Designing a minibinder against hemerythrin

The target is hemerythrin from a Chloroflexota bacterium: MSPPVMFGRRLASGPVRTQGEESRMDAITLLKEDQQKAKTLMTEVAATTERGVKTREQKWTKLLKGLTIHENIEEEIFYPALAQHPKAKDIVLEALEEHHLVDDIVEQLKDTPFDDEHWAAKFKLTKENVEHHIEEEETEMFKISRQVFTTDELEELGASMEASKAGR

The starting binder: MEELRRLYRELSEKLAEAIRAKAVAERGGGAAKKEQLRVMQQLFALQAQSRKALIRVKVSGNDSEEAREIFRKFKELYEEFVALVKS

All structures and outcomes here are computed predictions, untested by experiment.

What does Q47E do in the binder's second helix? The starting design has no reliable placement on the target, so Gln47 has no contacts to go by.

Result: Predicted affinity increases greatly, and this variant becomes the incumbent, the design on which further edits are made. Glu47 hydrogen-bonds to target His100, which may help anchor the helix despite the like charge of target Glu75 nearby.

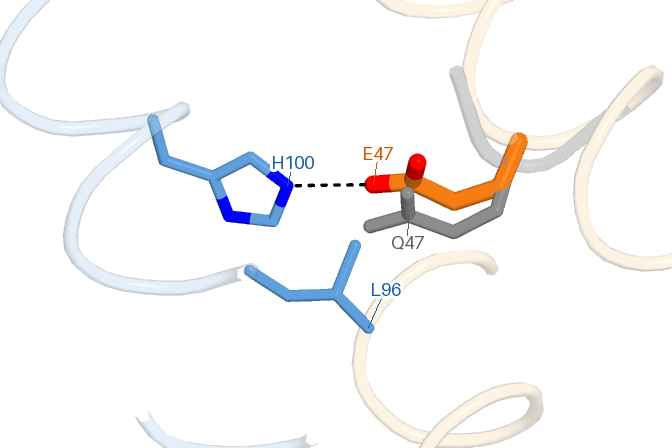
Q47E with target Leu96 and His100, showing the old side chain in gray, the new one in orange and target residues in blue. Dashes in these pictures mark polar contacts in a single prediction; the text counts only contacts that most of the models share.

Binder Leu15, in the first helix, only grazes target Leu96. What happens when L15V shortens it?

Result: A large predicted loss. Val15 still grazes that leucine, but binder Ala23 loses target Pro86 and Lys89, and binder Phe44 loses target Ala83. Leucine may support the helix arrangement that presents these residues.

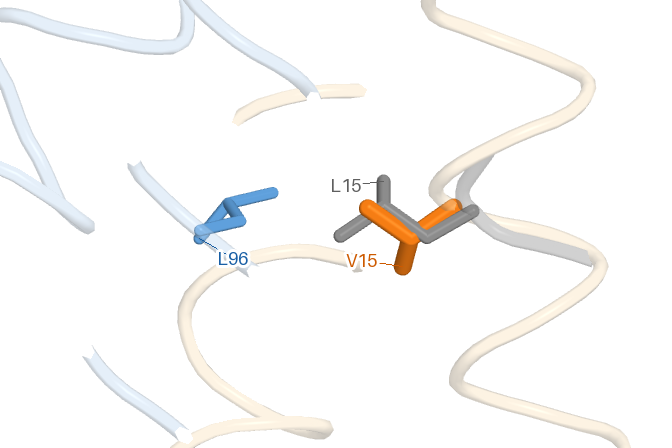
L15V beside target Leu96.

In the second helix, binder Leu37 rests against target Pro80, Ala81 and Gln84. How does L37E fare?

Result: Predicted affinity is much lower. The binder shifts, and Glu37 keeps only target Gln84. A carboxylate is probably a poor partner for the nonpolar proline and alanine.

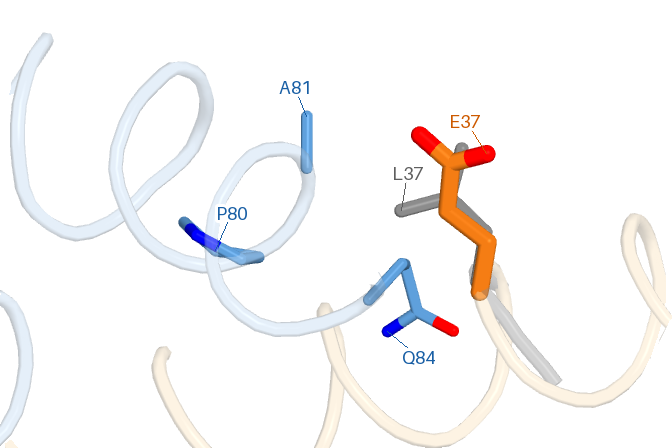
L37E with target Pro80, Ala81 and Gln84.

The neighbouring binder residue, Gln36, brushes target Gln84. What does the same charge do here, as Q36E?

Result: Predicted affinity is essentially unchanged, and the incumbent stays. Glu36 keeps the faint contact, though binder Lys52 loses its hydrogen bond to target Asn72. This peripheral position seems to tolerate a charge.

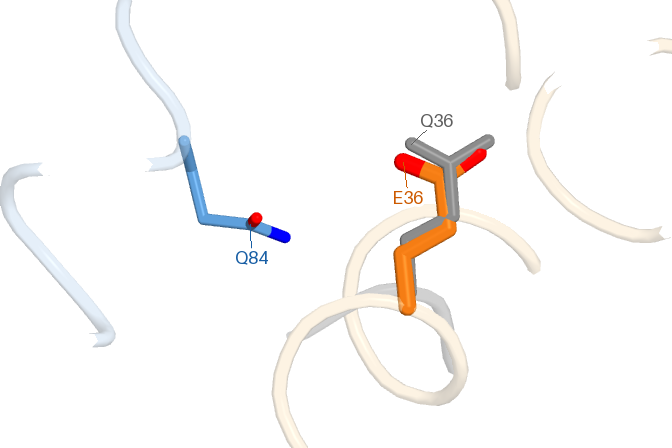
Q36E beside target Gln84.

What if L37K puts a positive charge where binder Leu37 meets target Pro80, Ala81 and Gln84?

Result: The variant is a far poorer predicted binder, with no dependable placement on the target. Since both charges fare badly, the likely cost is losing leucine's nonpolar fit.

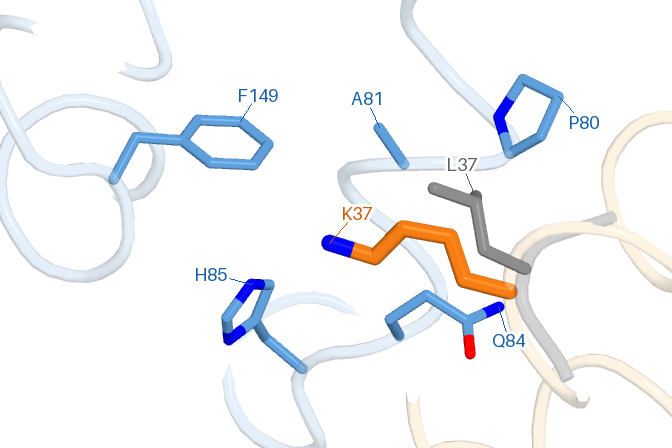
L37K overlaid on the incumbent's pose, with target Pro80, Ala81, Gln84, His85 and Phe149.

Binder Arg51, in the second helix, forms salt bridges with target Glu75 and Asp103, and both hydrogen-bonds to and lies against target His100. What follows from R51Q?

Result: Predicted affinity decreases sharply, and the binder's position becomes uncertain. Glutamine can hydrogen-bond but is shorter and neutral, so arginine's reach and charge probably matter on this acidic surface.

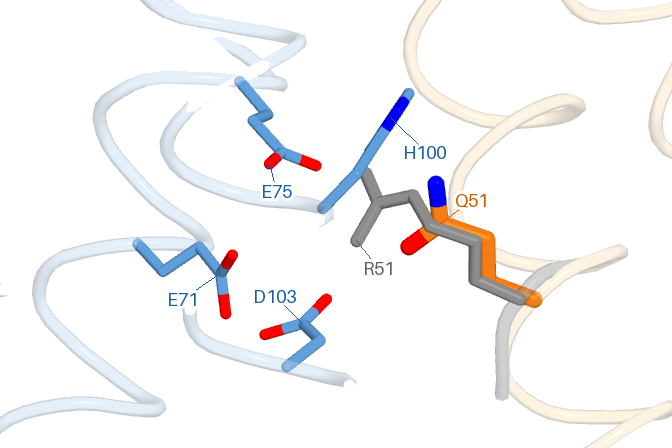
R51Q overlaid on the incumbent's pose, with target Glu71, Glu75, His100 and Asp103.

In the first helix, binder Ala16 just reaches target Leu93. What does the added bulk of A16V do?

Result: It is predicted to destabilize the complex considerably. Val16 sits against target Leu93, and binder Ile55 gains target His100 and Asp103. However, binder Ile19, Ala23 and Phe44 lose target Leu93, Lys89 and Glu75 respectively, and binder Arg20 approaches the like-charged target Lys89. The local gain seems to disturb the wider fit.

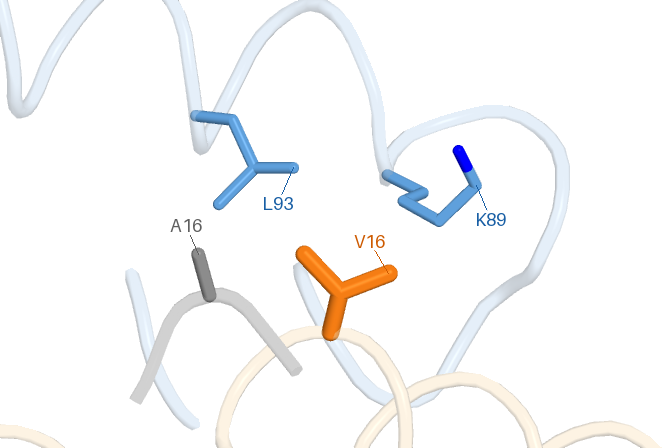
A16V with target Lys89 and Leu93.

Binder Phe44, in the second helix, nestles among target Glu75, Tyr79, Pro80, Ala83 and Leu96. How does F44M compare?

Result: Predicted affinity is far lower, and no reliable arrangement emerges. Methionine is hydrophobic too, but its flexible chain presumably cannot replace a broad, rigid ring.

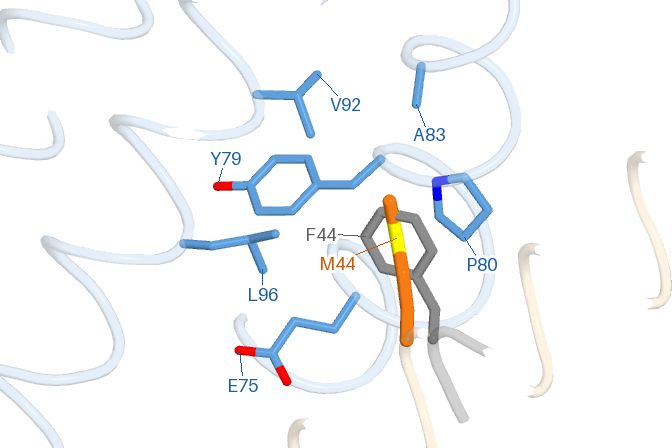
F44M among target Glu75, Tyr79, Pro80, Ala83, Val92 and Leu96.

Binder Ala23, in the first helix, contacts target Pro86 and Lys89. What happens when A23G removes its methyl group?

Result: A predicted loss. Gly23 has no lasting target contact, binder Lys22 loses target Gln84, and binder Phe44 loses target Ala83 and Leu96. A new salt bridge from binder Arg20 to target Asp90, and packing of binder Gln36 against target Gln84, apparently do not compensate. Glycine may also loosen the helix.

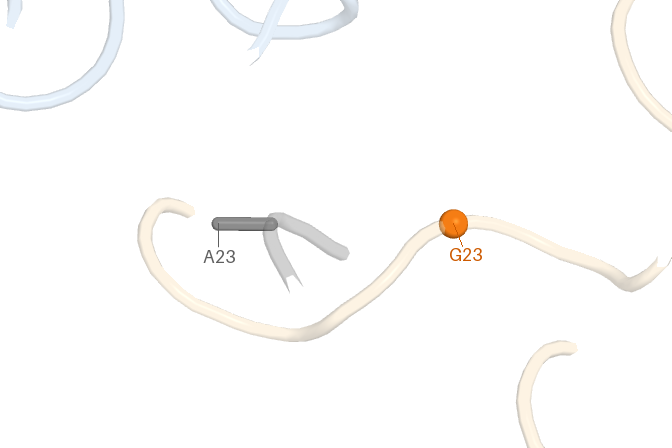
A23G, with the earlier binder overlaid on the variant's pose.

Binder Asn62 lies in a loop and has no persistent contact with the target. What does N62D do?

Result: Predicted affinity increases, and the incumbent becomes Q47E+N62D. Asp62 has no regular target partner either, so the contacts do not explain the gain.

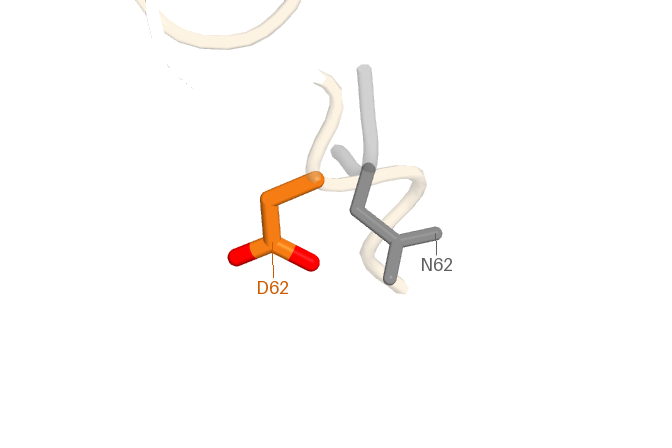
N62D in close-up.

How does L37R fare, offering arginine where binder Leu37 covers target Pro80, Ala81 and Gln84?

Result: Predicted affinity decreases greatly. Arg37 retains only target Gln84, although binder Phe44 gains target Val92. As with glutamate and lysine, a charged side chain appears ill-suited to this patch.

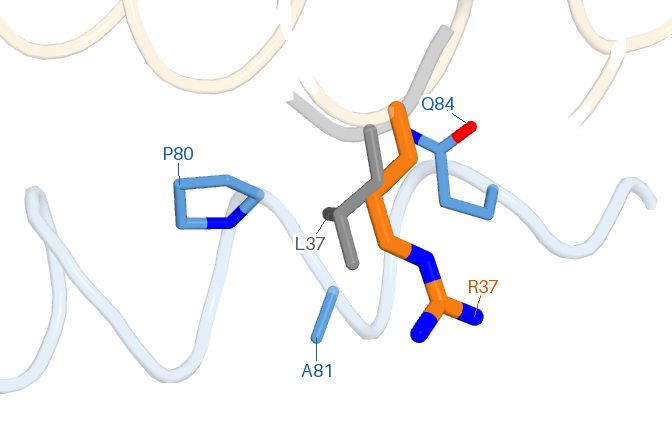
L37R with target Pro80, Ala81 and Gln84.

What if F44Y adds a hydroxyl to binder Phe44, the ring lying against the target surface around Tyr79, Pro80 and Leu96?

Result: This is a much poorer predicted binder, whose placement is unresolved. The hydroxyl may crowd the site or be buried without a partner. Taken with methionine, this suggests that both shape and nonpolar character matter.

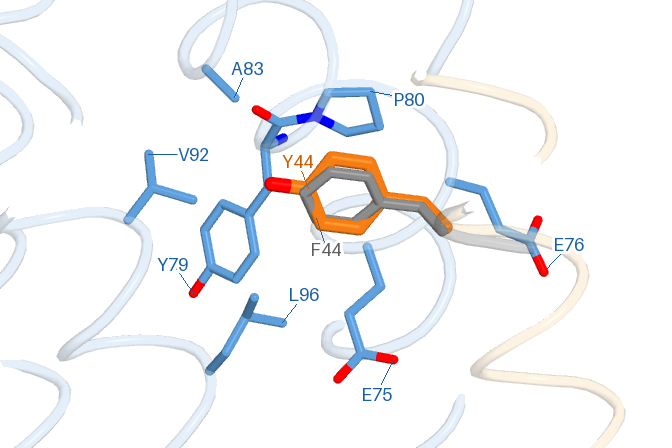
F44Y overlaid on the incumbent's pose, with target residues including Tyr79, Pro80 and Leu96.

Binder Lys33, in the second helix, makes glancing contact with target Gln84. What comes of K33R?

Result: Predicted affinity holds about level, and the edit is not kept. Arg33 offers the same charge and the same marginal contact, probably leaving the interface much as it is.

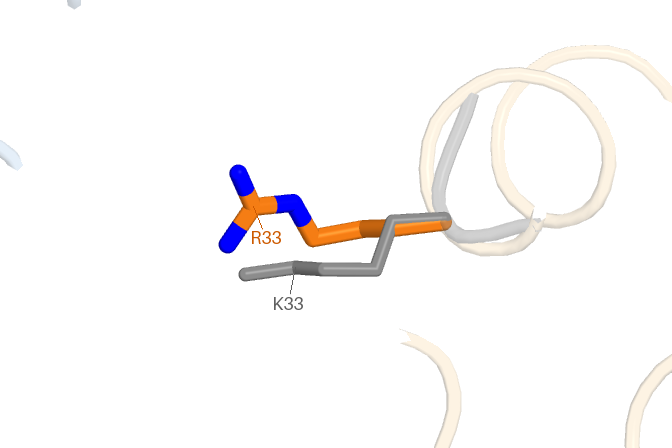
K33R in close-up.

Binder Ala16 skims target Leu93. What does an aromatic ring do here, as A16F?

Result: The predicted loss is large, even though Phe16 presses against target Leu93 and binder Phe44 gains target Val92. These contacts do not explain it, but the valine and phenylalanine outcomes together suggest that the position needs a small residue.

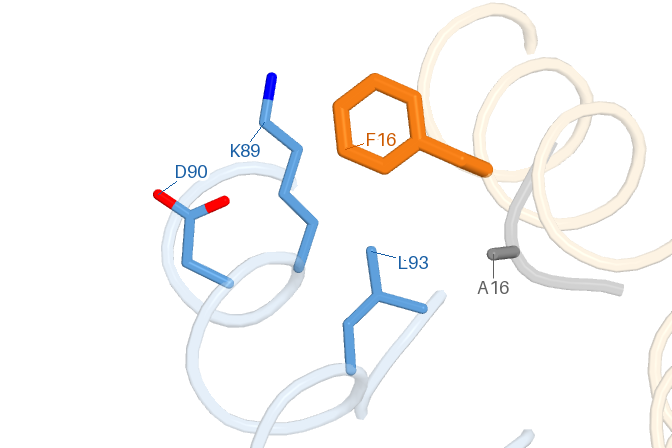
A16F with target Lys89, Asp90 and Leu93.

Binder Asp63 is a loop residue without a consistent target partner. What happens when D63T removes its charge?

Result: Predicted affinity is much higher, and the variant becomes the incumbent. Thr63 also lacks a target partner, but the binder repositions. Binder Phe44 gains target Val92, binder Ala45 meets target Glu76, and binder Lys52 forms a salt bridge with target Glu71. Binder Ile19 leaves target Ala83, Lys89 and Leu93. The loop may act indirectly, by changing how the helices sit.

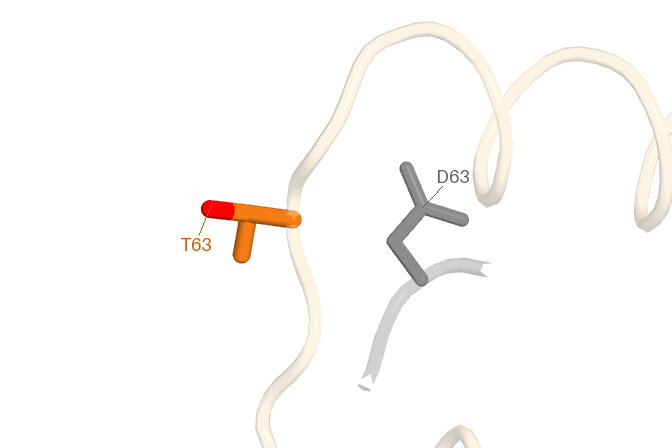
D63T, with the earlier binder overlaid on the variant's pose.

The best design overall, a far better predicted binder than the start, is Q47E+N62D+D63T: MEELRRLYRELSEKLAEAIRAKAVAERGGGAAKKEQLRVMQQLFALEAQSRKALIRVKVSGDTSEEAREIFRKFKELYEEFVALVKS

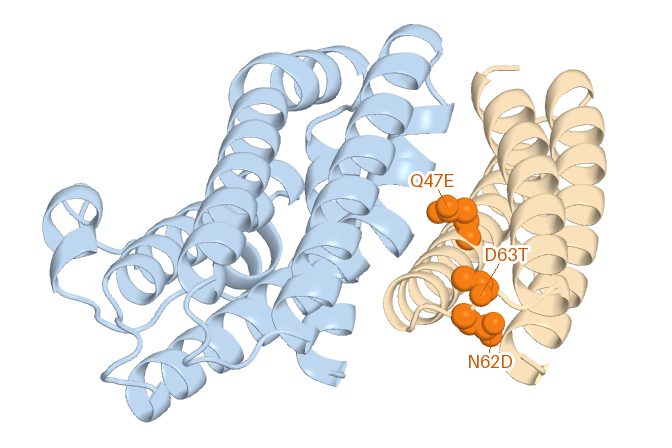
The final complex, with the target in pale blue, the binder in pale orange and the edited side chains as orange spheres.

Against this target, the predictions favor an interface carried by the binder's second helix. It needs nonpolar side chains at one end: binder Leu37 on target Pro80 and Ala81, and binder Phe44 on target Tyr79, Pro80, Val92 and Leu96. Further along, charged residues suit it. Binder Glu47 and Arg51 engage target His100, binder Lys52 pairs with target Glu71 and Glu75, and binder Lys58 with target Asp104. In the third helix, binder Tyr78 hydrogen-bonds to target Glu97, while binder Phe81, Val82 and Val85 cover target Leu96 and Leu93. No edit tests that helix or those lysines.

The predictions also favor alanine at binder positions 16 and 23, leucine at 15, and Asp62 with Thr63 in the binder's loop. They argue against charge at binder position 37, methionine or tyrosine at 44, glutamine at 51, added bulk at 16, valine at 15 and glycine at 23.